The target is an AMP-binding protein from Micromonospora.

Target sequence: MHQHGIGVWTARRRLKSPDKVALVHGEGDTVTYRQLADAVDRVSAALRQLGVGRGDAVAYLGENSPEFLQVMFAAAQVGAVFVPVNTRLAPPEIGHVLADCGARVLIHDPDLAGAVAVVGPAARPPPRLVARAGGGARPGPAPRARA

Starting minibinder sequence: GKEFKLEIDDIELTIKASDEPDFKEGPNFFDAGPADQIYSFILRDDEGEELSSGDLTFSELLKLMDEIFSSLQ

Structure prediction before any mutation:
């Protein structure tokens, strides 16, 4: 792991400057390099346990958040391809993106669990679905007559 | 959108996801097609001077971040 790219960044920064601020978000909330790297390592370990490795696609369906960056860095750390999916897409469009990138894992906002449960298993091959922790509102939308 | 600031040595990278890619139209969302999420960025030095800024797709943003991280180490 001697590359200077995004895949080694958080580990190197934890060693170099663990207590310096790495990320500012929200209403001035801060995350140090130690905190960011520790979170990224946890996500990387989880991705590896799901069998994610070099060249695999990890899709992310959610609003921007510190977790977005954590998954992005973790995907790079394990050699995977990070695929952010626009949360404003309709379920069939989400399914198209998942099929097109061949997503191995789909990490999603918890309030999208209902829509994802229908779309994710129908993709070929179906991705592993992982709900992101968060302050999500209600699970699953009510039945709907779209299109 | 939500804004992040990444602090990288003597460089600050500000990233904001754009709210513009809303492709909802009447009853047929499928005709709008998916569009890449656009990210605005501002790169500043430790004196606050803007070095670069613009709008990027995610793949362009990732390439920029990779170049910055590689060049600073």

Every structure and binding effect described here is a computed prediction, and none has been measured.

Is the binder substitution K2N a good idea or a bad idea for binding?

Prediction: Neither, really. Binding holds steady, so the starting design remains the incumbent, the best design so far. K2 sits in a binder loop and rests against the target's N64. Asparagine hydrogen bonds to N64 through its backbone, and also packs against and hydrogen bonds to the target's E63. These exchanges between polar groups seem to bring little net gain.

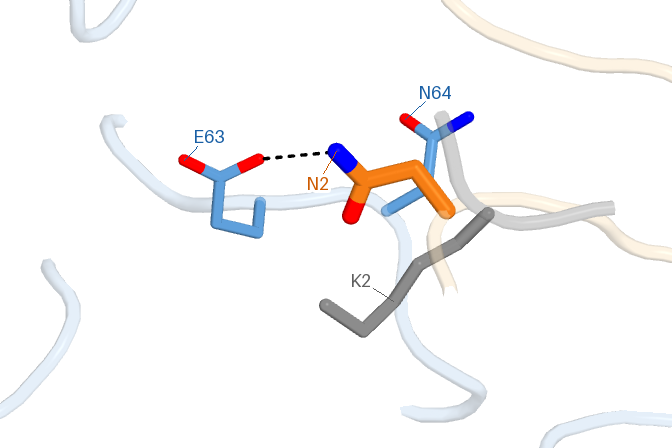
K2N beside the target's E63 and N64, with the old side chain gray, the new one orange and target residues blue. These views use one predicted model apiece and draw its polar contacts as dashes; the discussion ignores those that don't recur across predictions.

Is D9N bad news for binding?

Prediction: Yes, binding suffers, and the substitution is dropped. The binder's loop residue D9 forms salt bridges with R13 and K16 on a target helix. Asparagine has nearly the same shape but no charge, and only grazes the target's R13 and K20. The binder's E7 and Q73 also lose contacts. The negative charge is probably what suits this basic patch.

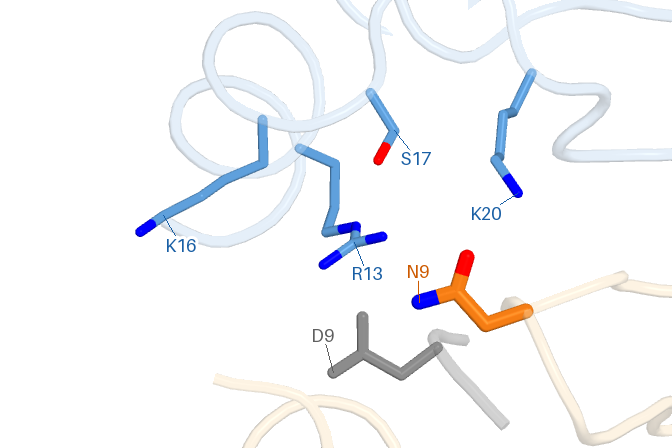
D9N with the target's R13, K16, S17 and K20.

If you tried Y39S in the binder, what outcome would you anticipate?

Prediction: A steep decline in binding, so the incumbent stays. Y39, on the binder's third strand, only brushes the target's N64, F68 and P84, yet with serine there the complex cannot be modelled reliably. Such light contacts do not explain so large a loss. The aromatic ring may support the binder's own fold, which a small polar side chain could not do.

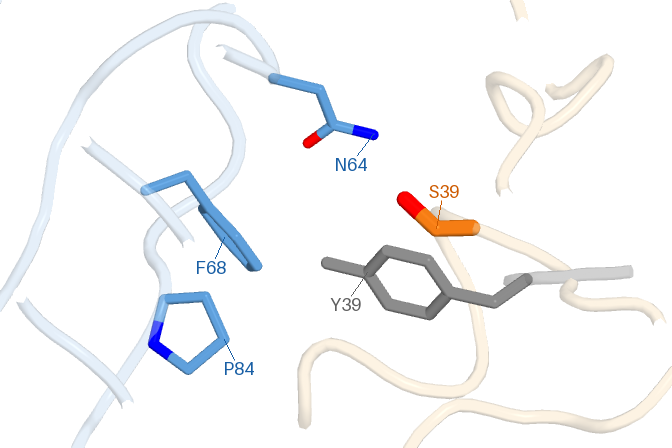
Y39S laid onto the earlier design's pose, with the target's N64, F68 and P84.

Does binding rise after L62K?

Prediction: No, it stays flat, and leucine is kept. L62, on the binder's helix, lies against the target's hydrophobic I6 and M72. Lysine keeps the I6 contact and gives up M72, while the binder's Y39 settles against the target's F68. The long carbon chain of lysine can plausibly do part of leucine's job while holding its charge clear.

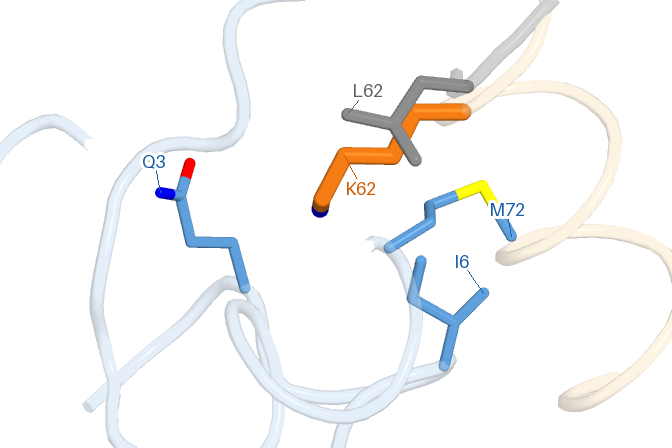
L62K with the target's Q3, I6 and M72.

What about Q37E: good idea or bad?

Prediction: Neither. Binding is about the same, and the incumbent stands. The binder's loop residue Q37 makes only glancing contact with the target's N86. Glutamate sits more closely against it but forms no salt bridge, so the new charge has no evident partner. Elsewhere, the binder's Y39 gains contact with the target's F68, and its Q73 loses a hydrogen bond to the target's R12.

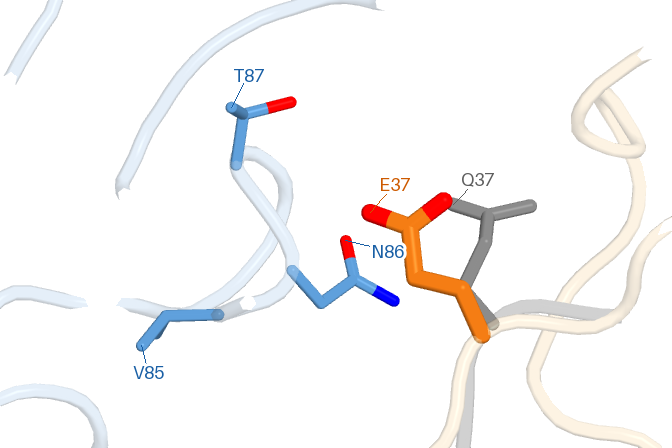
Q37E with the target's V85, N86 and T87.

Does K5P spell trouble for binding?

Prediction: Yes, binding suffers badly, and the mutant is discarded. K5, in the binder's first strand, shares a backbone hydrogen bond with V24 in a target strand. With proline, no dependable bound arrangement emerges. Proline lacks the amide hydrogen used in strand pairing and restricts the backbone's shape, so it probably disrupts the edge where the two strands meet.

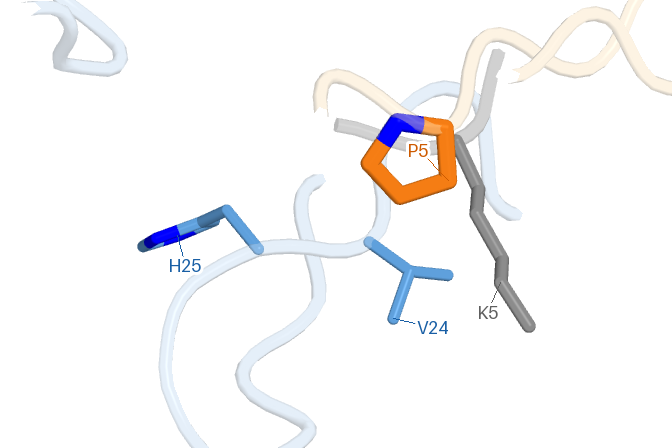
K5P laid onto the earlier design's pose, with the target's V24 and H25.

What would you expect from Q73F?

Prediction: Essentially no change in binding, so glutamine stays. Q73, the binder's last residue, hydrogen bonds to the target's R12. Phenylalanine cannot make that bond and finds no lasting contact of its own, although the binder's P21, Q37 and Y39 pick up packing elsewhere. The terminal hydrogen bond appears dispensable, and a hydrophobic ring offers little without a surface to cover.

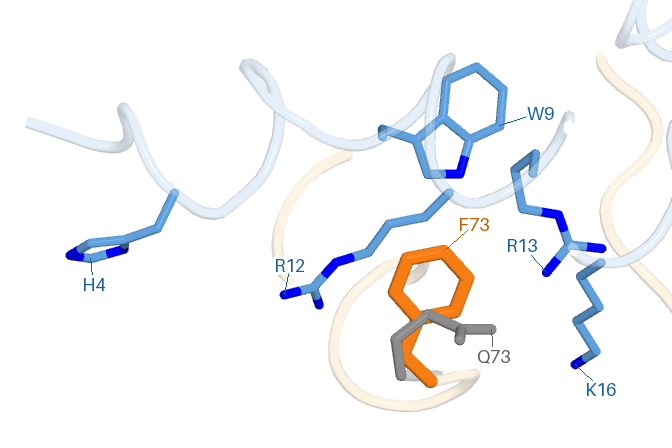
Q73F with the target's H4, W9, R12, R13 and K16.

Can you tell whether binding rises after L72E?

Prediction: It stays level, and the incumbent is unchanged. L72, near the end of the binder's helix, scarcely reaches the target's R13. Glutamate forms a salt bridge with R13, hydrogen bonds to the target's W9 and packs against both. However, the binder's D9 loses its bridge to the target's K16, and Q73 loses its bond to the target's R12. The gains and losses may simply cancel.

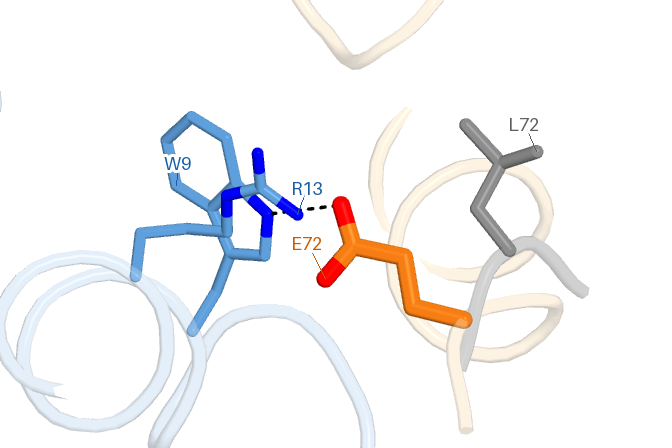
L72E with the target's W9 and R13.

Would A17L be a good move or a bad one?

Prediction: Neither, as binding hardly moves, and alanine is retained. A17, on the binder's second strand, just skims the target's N64, and the larger leucine does no more. Some packing appears elsewhere, while the salt bridge between the binder's D9 and the target's K16 goes. Extra hydrophobic bulk seems to have little to offer beside this polar loop residue.

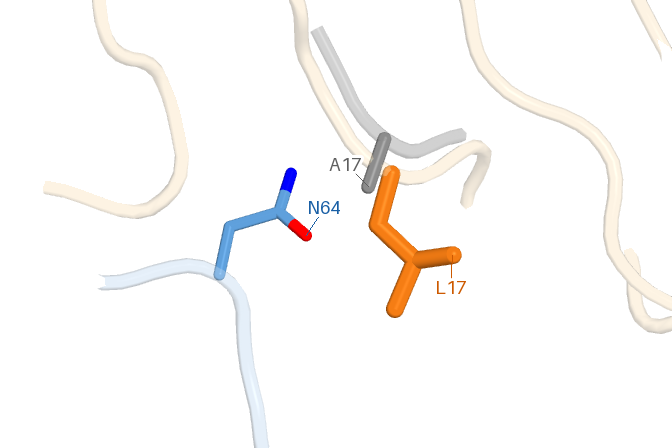
A17L with the target's N64.

Is F69S bad news for binding?

Prediction: Yes, binding weakens, so the incumbent holds. F69 projects from the binder's helix onto the target's I6, W9 and F73, a hydrophobic, partly aromatic surface that suits a phenyl ring. Serine is short and polar and maintains no contact with the target. Leaving that surface uncovered is the likely cost.

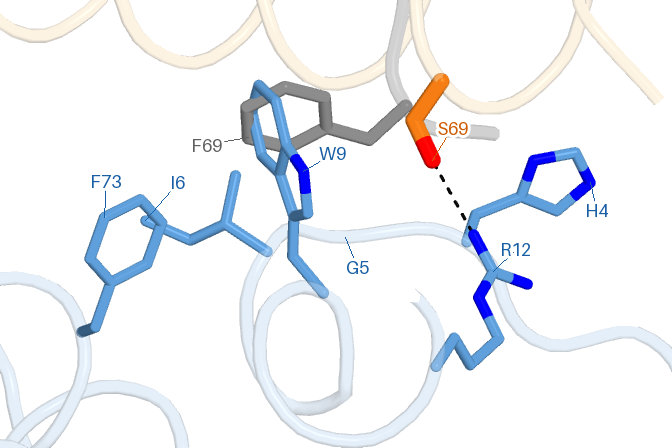
F69S with the target's H4, G5, I6, W9, R12 and F73.

If you made I8V, how would you expect binding to respond?

Prediction: With essentially no change, and isoleucine stays. I8, in the binder's first strand, leans on the target's W9. Valine, one carbon smaller, loses that contact and only brushes the target's R13 and Y33, while the binder's P34 and Y39 gain packing. Valine is also hydrophobic and well suited to strands, which may be enough here.

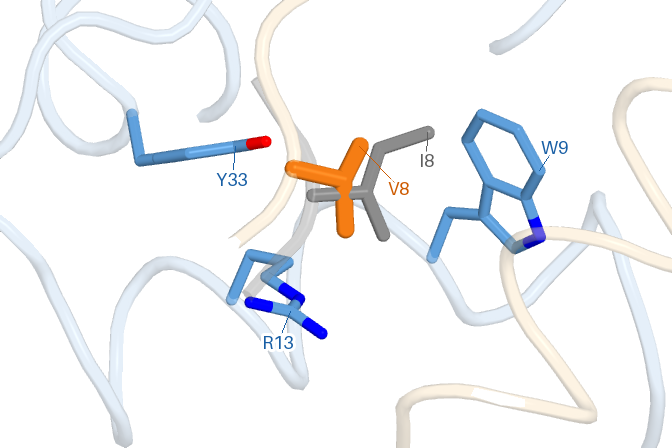
I8V with the target's W9, R13 and Y33.

Does binding go up after K2L?

Prediction: No, it falls, and lysine is kept. Where K2 rests only on the target's N64, leucine reaches L23, N64, S65, P66 and L69, much of the site used by the binder's F4. The pose shifts, and F4 loses the target's N64 and S65. The strand pairing also slips by two residues: the binder's E3 now bonds to the target's V24, and its K5 to the target's A22.

Since polar asparagine is tolerated at position 2, a reasonable inference is that a hydrophobic side chain competes for F4's site and draws the strand into a poorer register. More contacts at one residue need not make a better interface.

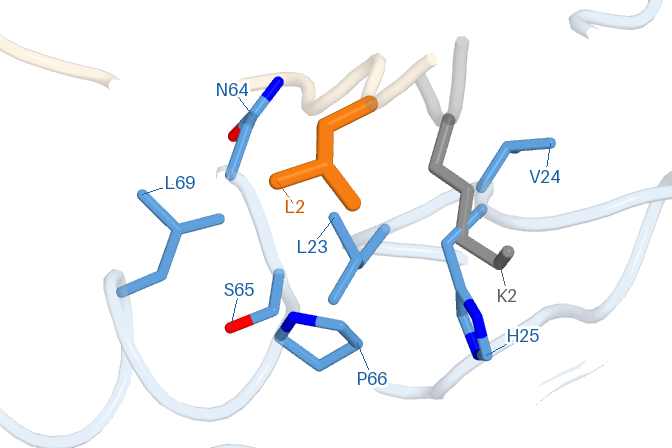
K2L with the old binder laid onto the new pose, showing the target's L23, V24, H25, N64, S65, P66 and L69.

Is F4L a good idea or a bad idea?

Prediction: A good idea. Affinity rises sharply, and this mutant becomes the incumbent. F4, in the binder's first strand, packs against the target's L23, H25, N64, S65 and L69. Leucine keeps all of these except H25. Elsewhere, the binder's L6, P21 and P34 gain packing on the target's L69, L89 and H96, respectively. A smaller, more flexible hydrophobic side chain may fit the site better than a rigid ring, letting the rest of the binder settle.

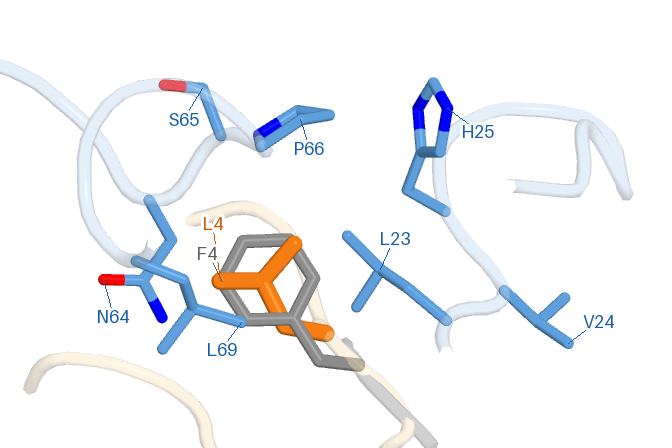
F4L with the target's L23, V24, H25, N64, S65, P66 and L69.

Does L4D spell trouble for binding?

Prediction: Yes, binding drops heavily, and the incumbent keeps its leucine. The binder's L4 nestles among the target's L23, N64, S65 and L69, whereas the aspartate mutant has no reliably modelled pose. Aspartate is branched like leucine, but burying its charge between the target's leucines would be costly. Taken together, the residues tried here suggest that the site needs hydrophobic character as well as a suitable size.

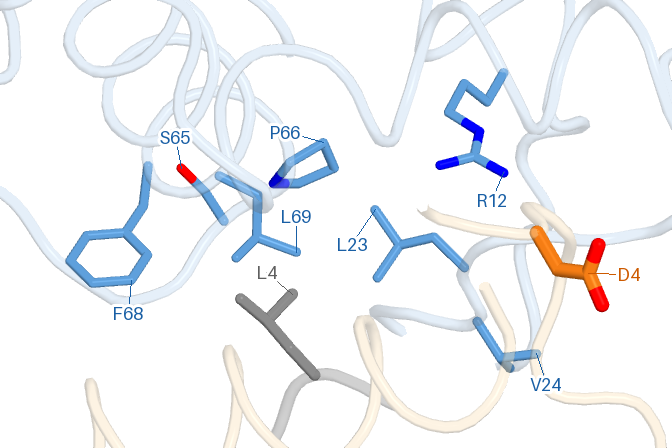
L4D laid onto the earlier design's pose, with the target's R12, L23, V24, S65, P66, F68 and L69.

What outcome would you anticipate from E7Q?

Prediction: Essentially no change in binding, so E7Q is not carried forward. E7, in the binder's first strand, packs against the target's V21, and its backbone hydrogen bonds to the target's A22 and Y33. Glutamine preserves all this and adds packing on A22. Because these bonds come from the backbone, the side chain's charge probably matters little.

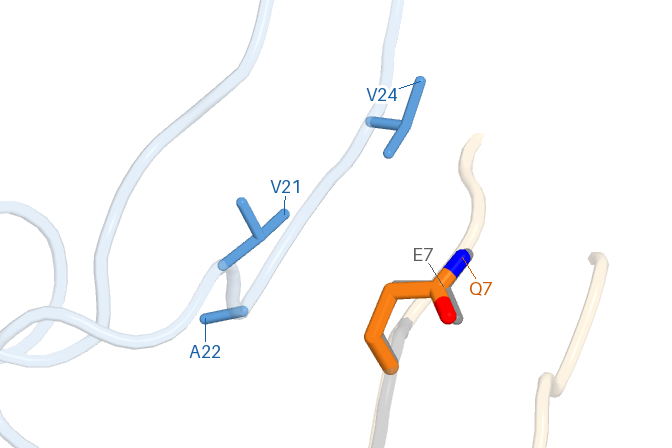
E7Q with the target's V21, A22 and V24.

Does binding rise after M65I?

Prediction: Yes, it rises, and this mutant takes over as the incumbent. M65, on the binder's helix, packs against the target's M72, which the shorter, branched isoleucine hardly reaches. The binder's L6 trades the target's L69 for L23, its E7 gains packing on A22, and its I15 backbone hydrogen bonds to N64. Meanwhile, the binder's L4 and I8 lose the target's L23 and W9, respectively. These contacts do not clearly explain the gain, though isoleucine may change how the helix sits against the binder's own strands.

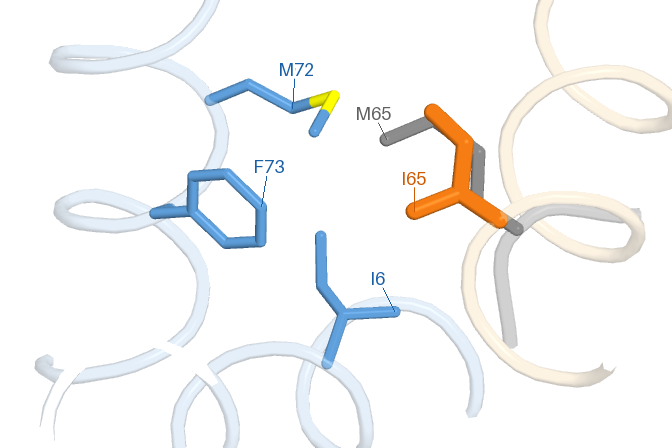
M65I with the target's I6, M72 and F73.

The best design overall carries F4L and M65I. It is predicted to bind far better than the starting design, and its interface is modelled with confidence.

Final minibinder sequence: GKELKLEIDDIELTIKASDEPDFKEGPNFFDAGPADQIYSFILRDDEGEELSSGDLTFSELLKLIDEIFSSLQ

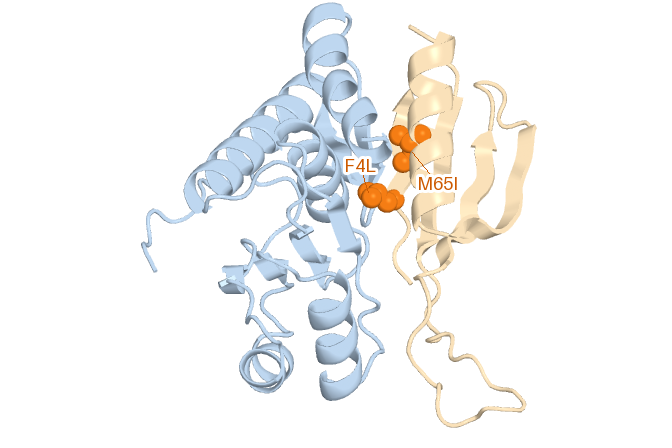
The whole final complex, with the target pale blue, the binder pale orange and the side chains that differ from the start as orange spheres.

For this target, the predictions favor a binder strand that pairs through the backbones of positions 5 and 7 with the target's V24 and A22. Position 4 needs a hydrophobic side chain beside the target's L69, with leucine preferred over phenylalanine, and position 9 does best with a negative charge facing the target's R13 and K16.

On the binder's helix, the predictions favor a large hydrophobic residue such as F69 against the target's W9, and isoleucine over methionine at position 65. The binder's F58, never varied, covers the target's F68, M72, F82 and P84. Tyrosine is worth keeping at position 39, where it meets the target's F68 in the final design.

The substitutions the predictions warn against are proline at position 5, aspartate at 4, leucine at 2, asparagine at 9, and serine at 39 or 69. Added polar contacts at the margins, as at positions 2 and 72, bring no clear predicted gain.